# Side-chain replacements in a minibinder against a Streptomyces acyl-CoA ligase

The surface covered by the binder on this Streptomyces acyl-CoA ligase consisted of an exposed strand edge, the loop leading into it and helices on either side. It mixed hydrophobic patches with charged side chains, several of them arginines. All structures and binding effects described here were predicted by computation, and none was measured in a laboratory.

Target sequence: MPGTECRVADPDTGVPLGPGETGQVQVRGPQLMAGYLGESGPPADADGWFSTGDAGRIGPDGELYLADRLDDVFSYDSELVSPTAVEAVLAADARVEDCVAVGWPDPVHGALTWLGVVLADPAAPGLLDVLDSIVETANEQLAPHERIRRVEVLDTVPRTPAGKPERRSLRRALRLRAAAEAAV

Starting binder sequence: MTYRAEVSPVRDLDSPEGWRAFLEIRATDDPDSGEVVGYLALPIPPDEEPEEAGRAAAKALVDRLNAQ

This is the structural model for those sequences.
């Protein structure tokens, strides 16, 4: 569509973010489609930017990458983390059959990155060393605020019938674990 | 009344050897249902395999509850 612009902005302040930073995808233009802008979406801001409710980033190539709904992202020290971006790093490791990333509530940092991982060979000897190696390799590629700080071996990743991770149920479970940990 | 526990060992990477077991305790004879009556976080000793240690701690707790 001619005249349609996209950017990534801080969802709390509306300030545009630079390349590589995760934030809310905003659109501006005279011919925005009513279908995904809906009847109930928030109005455009004073400069005409409409917030989509999607999280994304601008890559080094200048392309927009949409990864998550904004509701699925979490914050470590006020910096947004895309669960899908973390999962993509793990997907390159042949030792990982499947994985899911979710925010683990933390009273100091807001949330820590928790990774549930399904191992390709769960019967292999040295499983703890393999698990630590997987996470260390992934953390070398993740930004400091994205780094995995909690990890759990799973038998399967819980998924909807459409094949998407059931992040809402996982967030609920992690909230209960964080509460139990804090009560000790 | 019968108690069961589901055990989730979690690696804490901010501690070089830190593992914790998270237990969800249910009161029921039915394996597919039951009321959650407790959530616990227990340390796992650093020289023990986390899955085995977590299951052993859960079994010890559950056995004590079921003996009452």

In the starting model, the first strand of the 68-residue binder and the loop after it ran along target residues Arg149 to Glu152. Its second and third strands faced the target helix bearing Leu176, Arg177, Ala180 and Glu181, while binder Trp19 and Pro50 rested against target Leu128. In each round, a script made one or more replacements in the running best, and the variant was compared with that design.

## The first strand and its neighbour

Round 1 predicted that, were the binder to take on p.Ser8Glu, p.Pro9His, p.Val10Gln and p.Asp12Ser, the result would be a large loss of binding. Binder Ser8 had hydrogen-bonded to target Arg177, Val10 had packed against target Trp104, Arg150 and Glu152, and Asp12 had formed a salt bridge with target Arg150. Binder Pro9 had only grazed the surface. The variant could not be placed reliably on the target. Disturbing hydrophobic packing and a charge pair together was a plausible cause, but no single replacement could be blamed.

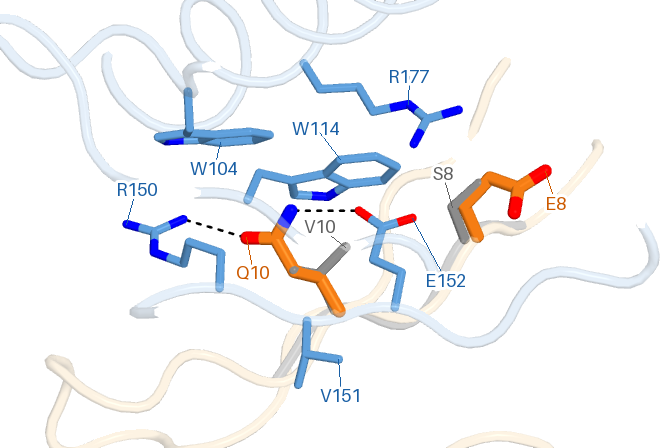
Binder p.Val10Gln and p.Ser8Glu near target Trp104, Arg150, Glu152 and Arg177, with old side chains in gray, new ones in orange and target residues in blue. Only one of the repeated predictions is pictured each time, with dashes for its possible hydrogen bonds; a bond that most other predictions lack is treated as absent in the text.

In round 2, the p.Arg20Trp form of the binder was predicted to grip the target more tightly. On the second strand, binder Arg20 had formed a salt bridge with target Glu181 but also lay near the positive charge of target Arg150. Tryptophan hydrogen-bonded to Glu181 and packed against both it and target Val184, while binder Asp14 gained a salt bridge to Arg150. A broad, neutral ring probably relieved repulsion while covering more surface. The replacement was carried forward.

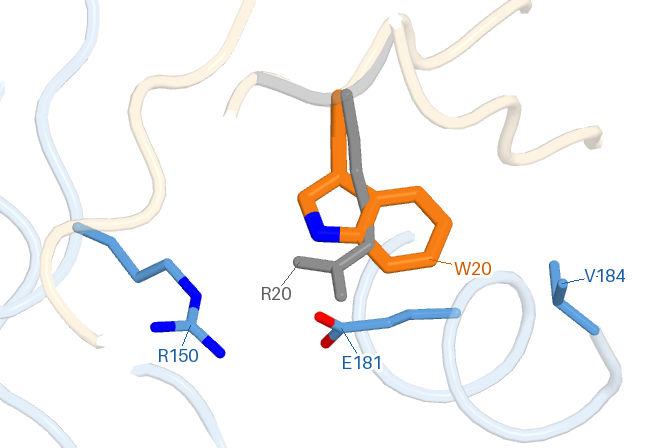
Binder p.Arg20Trp with target Arg150, Glu181 and Val184.

## The loop and the face of the sheet

The p.Leu13Met replacement of round 3 left predicted affinity about the same. In the loop after the first strand, binder Leu13 had packed against target Val135, Ile148 and Arg149, with a backbone hydrogen bond to Arg149. Methionine kept this arrangement, apart from exchanging contact with Ile148 for target Val151. The site appeared to accept either hydrophobic side chain, and the running best retained leucine.

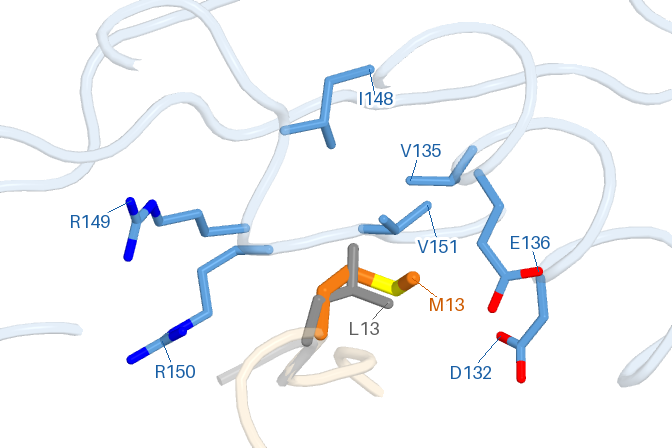
Binder p.Leu13Met among target Val135, Ile148, Arg149 and Val151.

For the binder carrying p.Ser8Glu, p.Asp12Lys and p.Phe22Ala in round 4, the computed association was strongly disfavored relative to the running best. No dependable bound arrangement emerged. Lysine put a positive charge where binder Asp12 had paired with target Arg150, and alanine removed the ring that had lain against target Trp104, Arg177 and Glu181. The serine that bonded to Arg177 was also gone, so any of the three changes could have contributed.

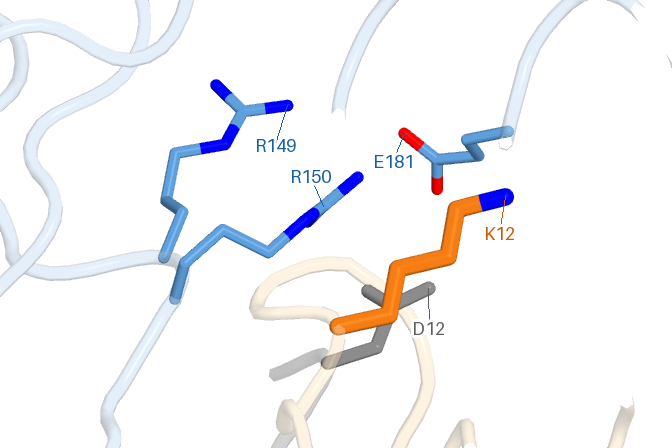
Binder p.Asp12Lys, overlaid on the earlier design's pose, with target Arg149, Arg150 and Glu181.

Were the binder to take on p.Leu13Glu, as in round 5, the expected result would be a severe loss of binding. The modelled complex became uncertain. Leucine and methionine had both settled against target Val135 and its hydrophobic neighbours, so the likely problem was the cost of stripping water from a carboxylate at that site. The nearby target Arg149 apparently did not compensate.

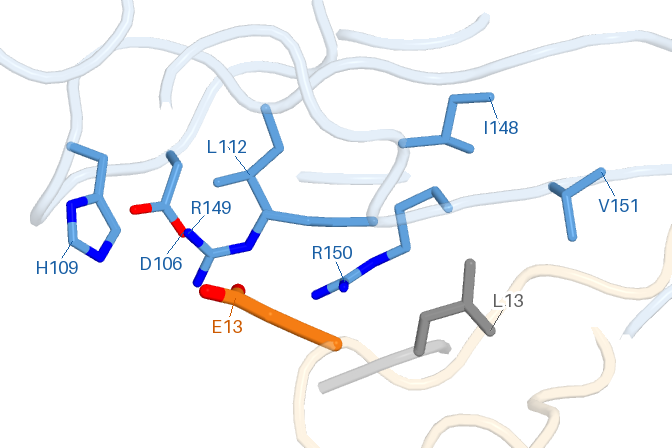
Binder p.Leu13Glu, superimposed on the earlier pose, near target Ile148, Arg149, Arg150 and Val151.

In round 6, the p.Gly38Ala form was predicted to grip the target about as tightly as the running best. Binder position 38 lay on the third strand, and neither residue made a lasting contact with the target. The added methyl group seemed to have nothing to engage across the interface, and it was not kept.

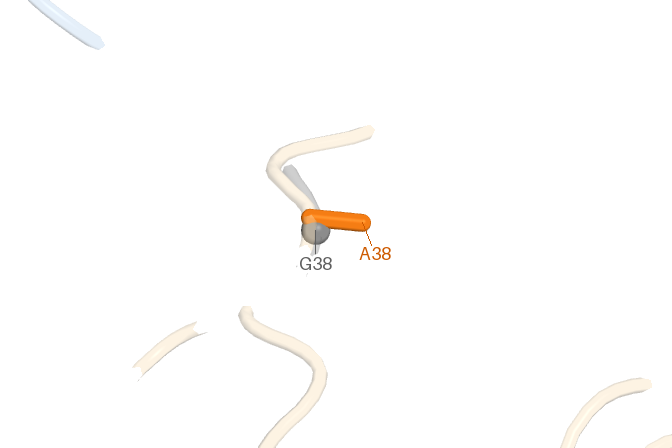
Binder p.Gly38Ala, with no target residue near enough to be drawn.

## The paired strand and surrounding positions

The p.Arg11Trp replacement of round 7 sharply compromised predicted affinity. Binder Arg11 had formed a salt bridge with target Asp132, packed against target Val151 and hydrogen-bonded to it backbone to backbone. With tryptophan, the binder had no well-defined position on the target. The ring could not replace the charge pair, and its rigid bulk may also have disturbed the strand pairing.

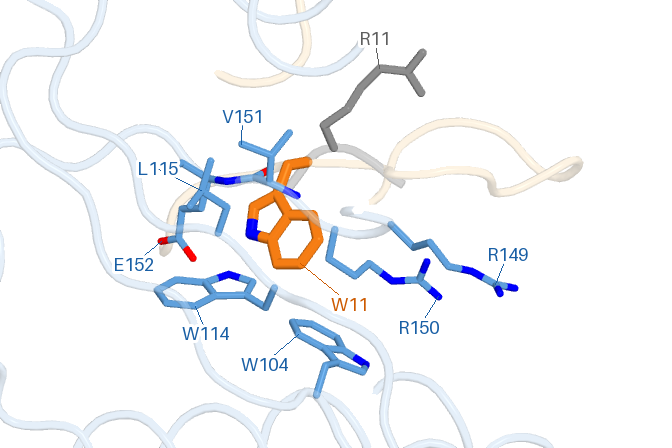
Binder p.Arg11Trp, laid onto the earlier pose, with target Trp104, Arg150, Val151 and Glu152.

For the binder carrying p.Asp12Asn, p.Asp14Gly and p.Phe22Arg in round 8, the modelled association was heavily disfavored, and its geometry was unresolved. Binder Asp12 had paired with target Arg150, and Asp14 with both target Arg149 and Arg150. The variant removed these negative charges and put a positive one where binder Phe22 had met target Arg177. That shift probably suited the arginine-rich surface poorly, although the individual effects were not separated.

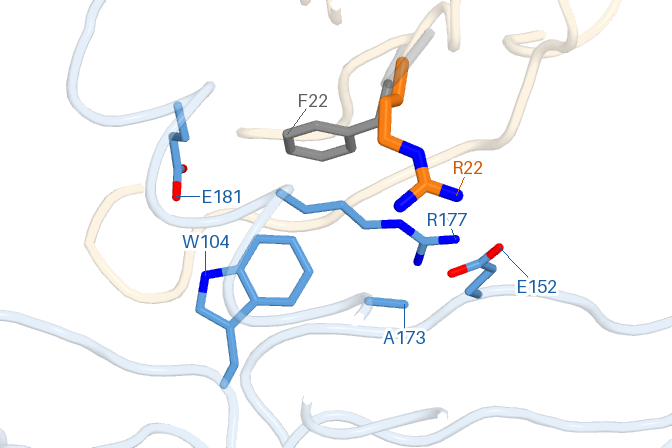
Binder p.Phe22Arg, overlaid on the earlier pose, near target Trp104, Arg177 and Glu181.

Round 9 predicted that, were the binder to take on p.Arg11Lys, p.Leu13Val, p.Asp14Pro and p.Phe22Val, binding would fall steeply. No reliable complex was obtained. The smaller valines may have fallen short of target Val135 and Trp104, which binder Leu13 and Phe22 had respectively reached, and proline may have strained the loop. Whether lysine alone could have served target Asp132 remained unknown.

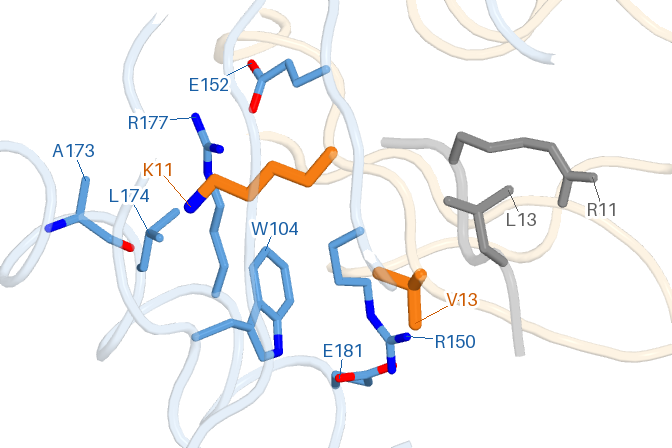
Binder p.Leu13Val and p.Arg11Lys, superimposed on the earlier pose, with target Trp104, Arg150, Glu152 and Arg177.

In round 10, the form with p.Arg11Lys, p.Asp12Gln, p.Leu13Ile and p.Phe22Met was predicted to grip the target far less tightly. The original residues had supplied salt bridges to target Asp132 and Arg150 and packing against target Val135 and Trp104, whereas the variant's contacts could not be assigned with confidence. Each change was chemically moderate, but together they may have altered reach, charge and shape more than the interface could absorb.

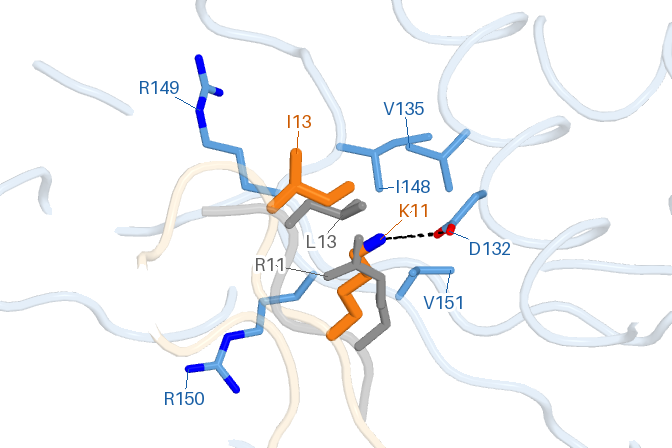
Binder p.Leu13Ile and p.Arg11Lys beside target Asp132, Val135, Arg149 and Val151.

The combination of p.Arg4Thr, p.Leu13Met, p.Tyr39His and p.Leu42Val in round 11 boosted predicted affinity. Binder Met13 again touched target Val135, Arg149 and Val151, and His39 on the third strand leaned on target Leu176 as tyrosine had. Binder positions 4 and 42 had no persistent target contact before or after. Since methionine alone had been neutral, the contacts did not explain the gain. All four replacements entered the running best.

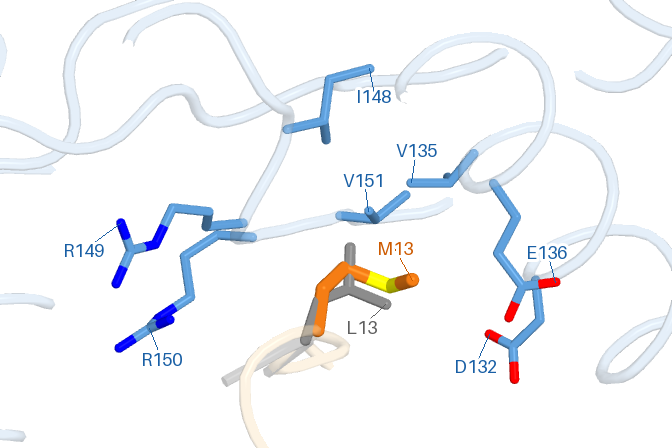
Binder p.Leu13Met with target Val135, Ile148, Arg149 and Val151.

## The surface around target Trp104 and Arg150

For the binder carrying p.Phe22Ala in round 12, the predicted association was disfavored relative to the running best. Phenylalanine had spanned target Trp104, Arg177 and Glu181, while alanine reached only Arg177. Binder Trp20 picked up target Trp104 and Arg177 but left Val184. Binder Val10 also lost target Trp104, and binder Ala41 lost target Glu181. The ring therefore seemed both to fill space and to hold neighbouring contacts in place.

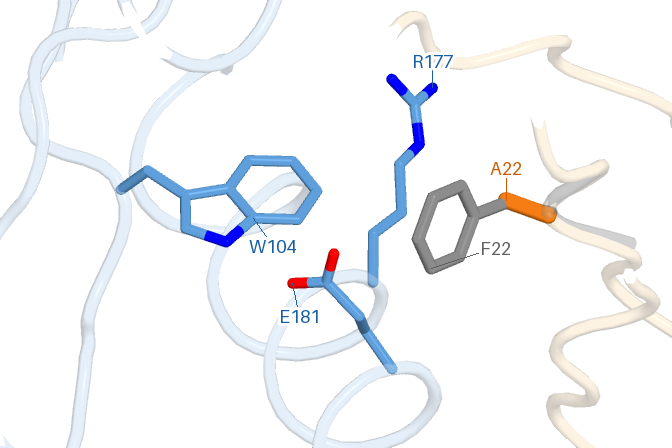
Binder p.Phe22Ala facing target Trp104, Arg177 and Glu181.

Were the binder to take on p.Asp12Gln, as in round 13, the computed result would be a loss of binding. Glutamine lay against target Arg150 without forming a salt bridge, and the bridge from binder Asp14 to that arginine also disappeared. Aspartate had sat near the like charge of target Glu181, but its attraction to Arg150 apparently outweighed that cost.

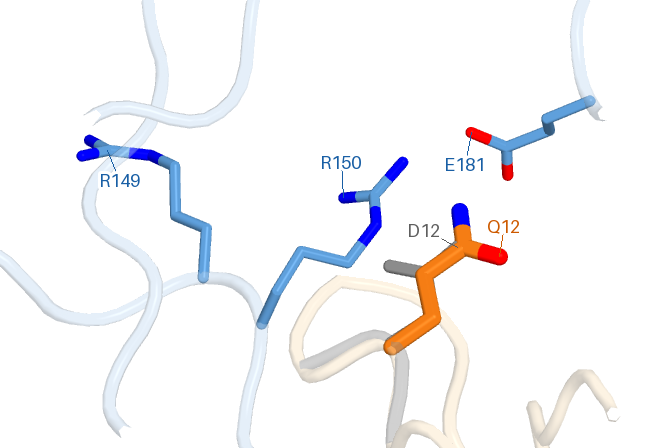
Binder p.Asp12Gln with target Arg149, Arg150 and Glu181.

In round 14, the form with p.Pro9Ser, p.Asp12His and p.Met13Leu was predicted to hold the target much more weakly, and it had no trustworthy placement. Binder Pro9 had been peripheral, and leucine had earlier matched methionine at position 13. Loss of the binder Asp12 salt bridge to target Arg150 was thus a reasonable suspect, although histidine was not tested alone and serine may have loosened the strand.

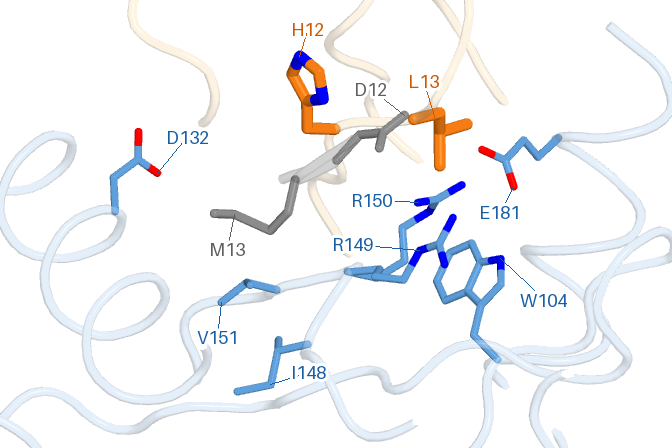
Binder p.Met13Leu and p.Asp12His, laid onto the earlier pose, near target Ile148, Arg149, Arg150 and Glu181.

Together, p.Val10Ile, p.Phe22Trp, p.Leu40Phe and p.Ala41Val compromised predicted affinity in round 15. Binder Ile10 kept target Trp104 but lost Arg150 and Glu152, and binder Trp22 met target Leu176, Arg177 and Ala180 while leaving Trp104 and Glu181. Binder Val41 exchanged target Glu181 for Val184, and binder Phe40 found no stable partner. The hydrogen bond from binder Ser8 to target Arg177 was lost, as was the packing of binder Trp20 on Val184 and His39 on Leu176. Four larger side chains seemed collectively to have displaced a close fit.

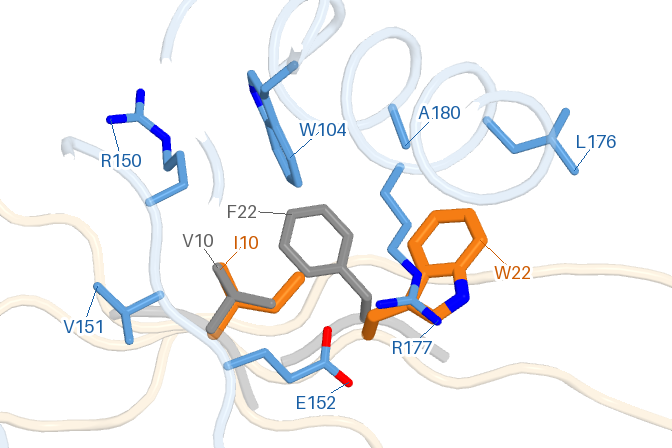
Binder p.Val10Ile and p.Phe22Trp among target Trp104, Arg150, Leu176, Arg177 and Ala180.

For the binder carrying p.Val10Pro in round 16, the computed association was strongly disfavored, with no clear binding mode. Valine had packed against target Trp104, Arg150 and Glu152, directly beside the backbone bond between binder Arg11 and target Val151. Proline lacks an amide hydrogen and restricts the backbone, so it probably distorted this stretch of strand.

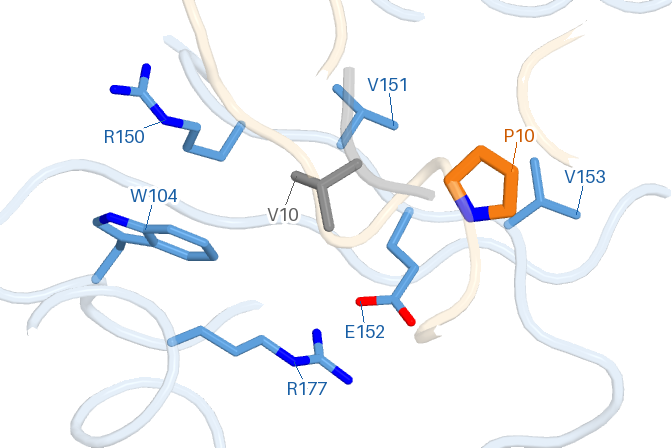
Binder p.Val10Pro, overlaid on the earlier pose, with target Trp104, Arg150, Val151 and Glu152.

## The rim near target Arg149

The p.Asp14Leu replacement of round 17 spared predicted affinity. Leucine still rested against target Arg149 but gave up the salt bridges to it and to target Arg150, while binder Asp12 no longer lay close to target Glu181. Those bridges appeared to offer little net benefit, perhaps because water competed for them or because reduced repulsion offset their loss. The running best was unchanged.

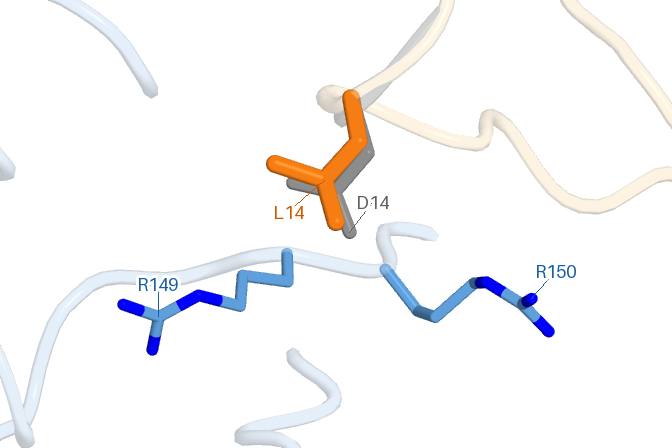
Binder p.Asp14Leu beside target Arg149 and Arg150.

In round 18, the form with p.Pro9Ile, p.Asp14Ser and p.Glu17Asn was predicted to grip the target more tightly. Binder Ile9 only brushed target Val151 and Glu152, Ser14 skimmed target Arg149 without the former salt bridges, and loop position 17 still made no lasting contact. Binder Ser8 gained a hydrogen bond to target Glu152, while binder Met13 lost target Val151 and Trp19 lost target Leu131. Exchanging proline for a strand-favoring residue may have helped, but no variant isolated that effect. All three replacements were kept.

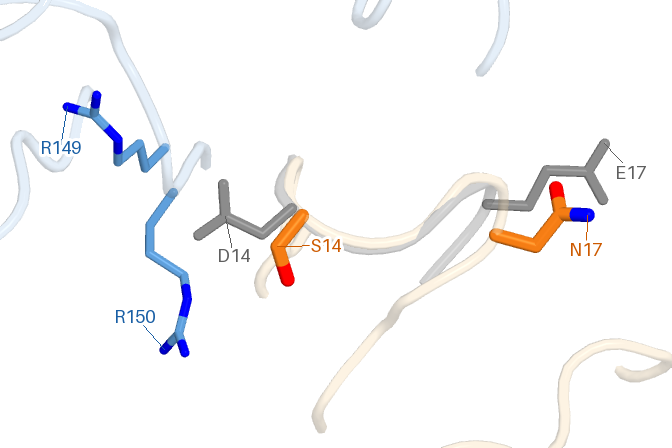
Binder p.Asp14Ser and p.Glu17Asn with target Arg149 and Arg150.

## The interface as a whole

The best design overall combined the replacements of rounds 2, 11 and 18. It was predicted to bind far better than the starting design, and its interface was modelled with confidence.

Final binder sequence: MTYTAEVSIVRDMSSPNGWWAFLEIRATDDPDSGEVVGHLAVPIPPDEEPEEAGRAAAKALVDRLNAQ

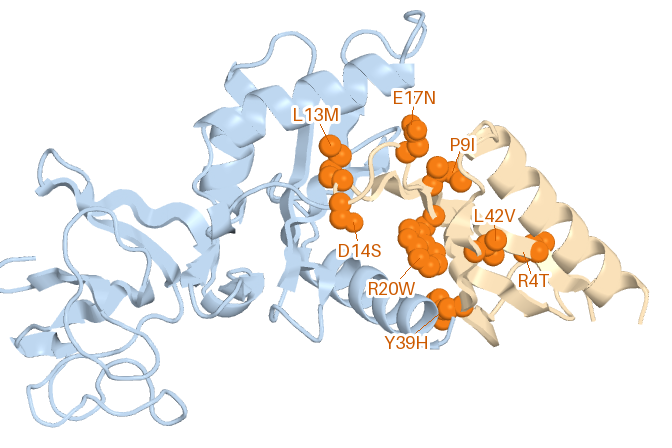
The whole final complex, with the target in pale blue, the binder in pale orange and side chains that differ from the start as orange spheres.

The predictions favored a binder whose backbone paired with target Val151 and Arg149 through positions 11 and 13. Along that stretch they favored Ser8 for hydrogen bonds to target Glu152 and Arg177, a compact Val10 against target Trp104, a positive Arg11 for target Asp132, a negative Asp12 for target Arg150, and leucine or methionine at position 13 against target Val135. On the binder's second strand, they favored Trp20 against target Glu181 and Val184, and Phe22 across target Trp104, Arg177 and Glu181. Binder Trp19, His39, Ala41 and Pro50 completed the packing on the flanking helices, while position 14 tolerated acidic, hydrophobic and small polar side chains.

The predictions disfavored proline at binder position 10, tryptophan at 11, loss of the negative charge at 12, glutamate at 13 and truncation of the ring at 22. They also disfavored changing several of these central residues at once, even when each replacement looked conservative.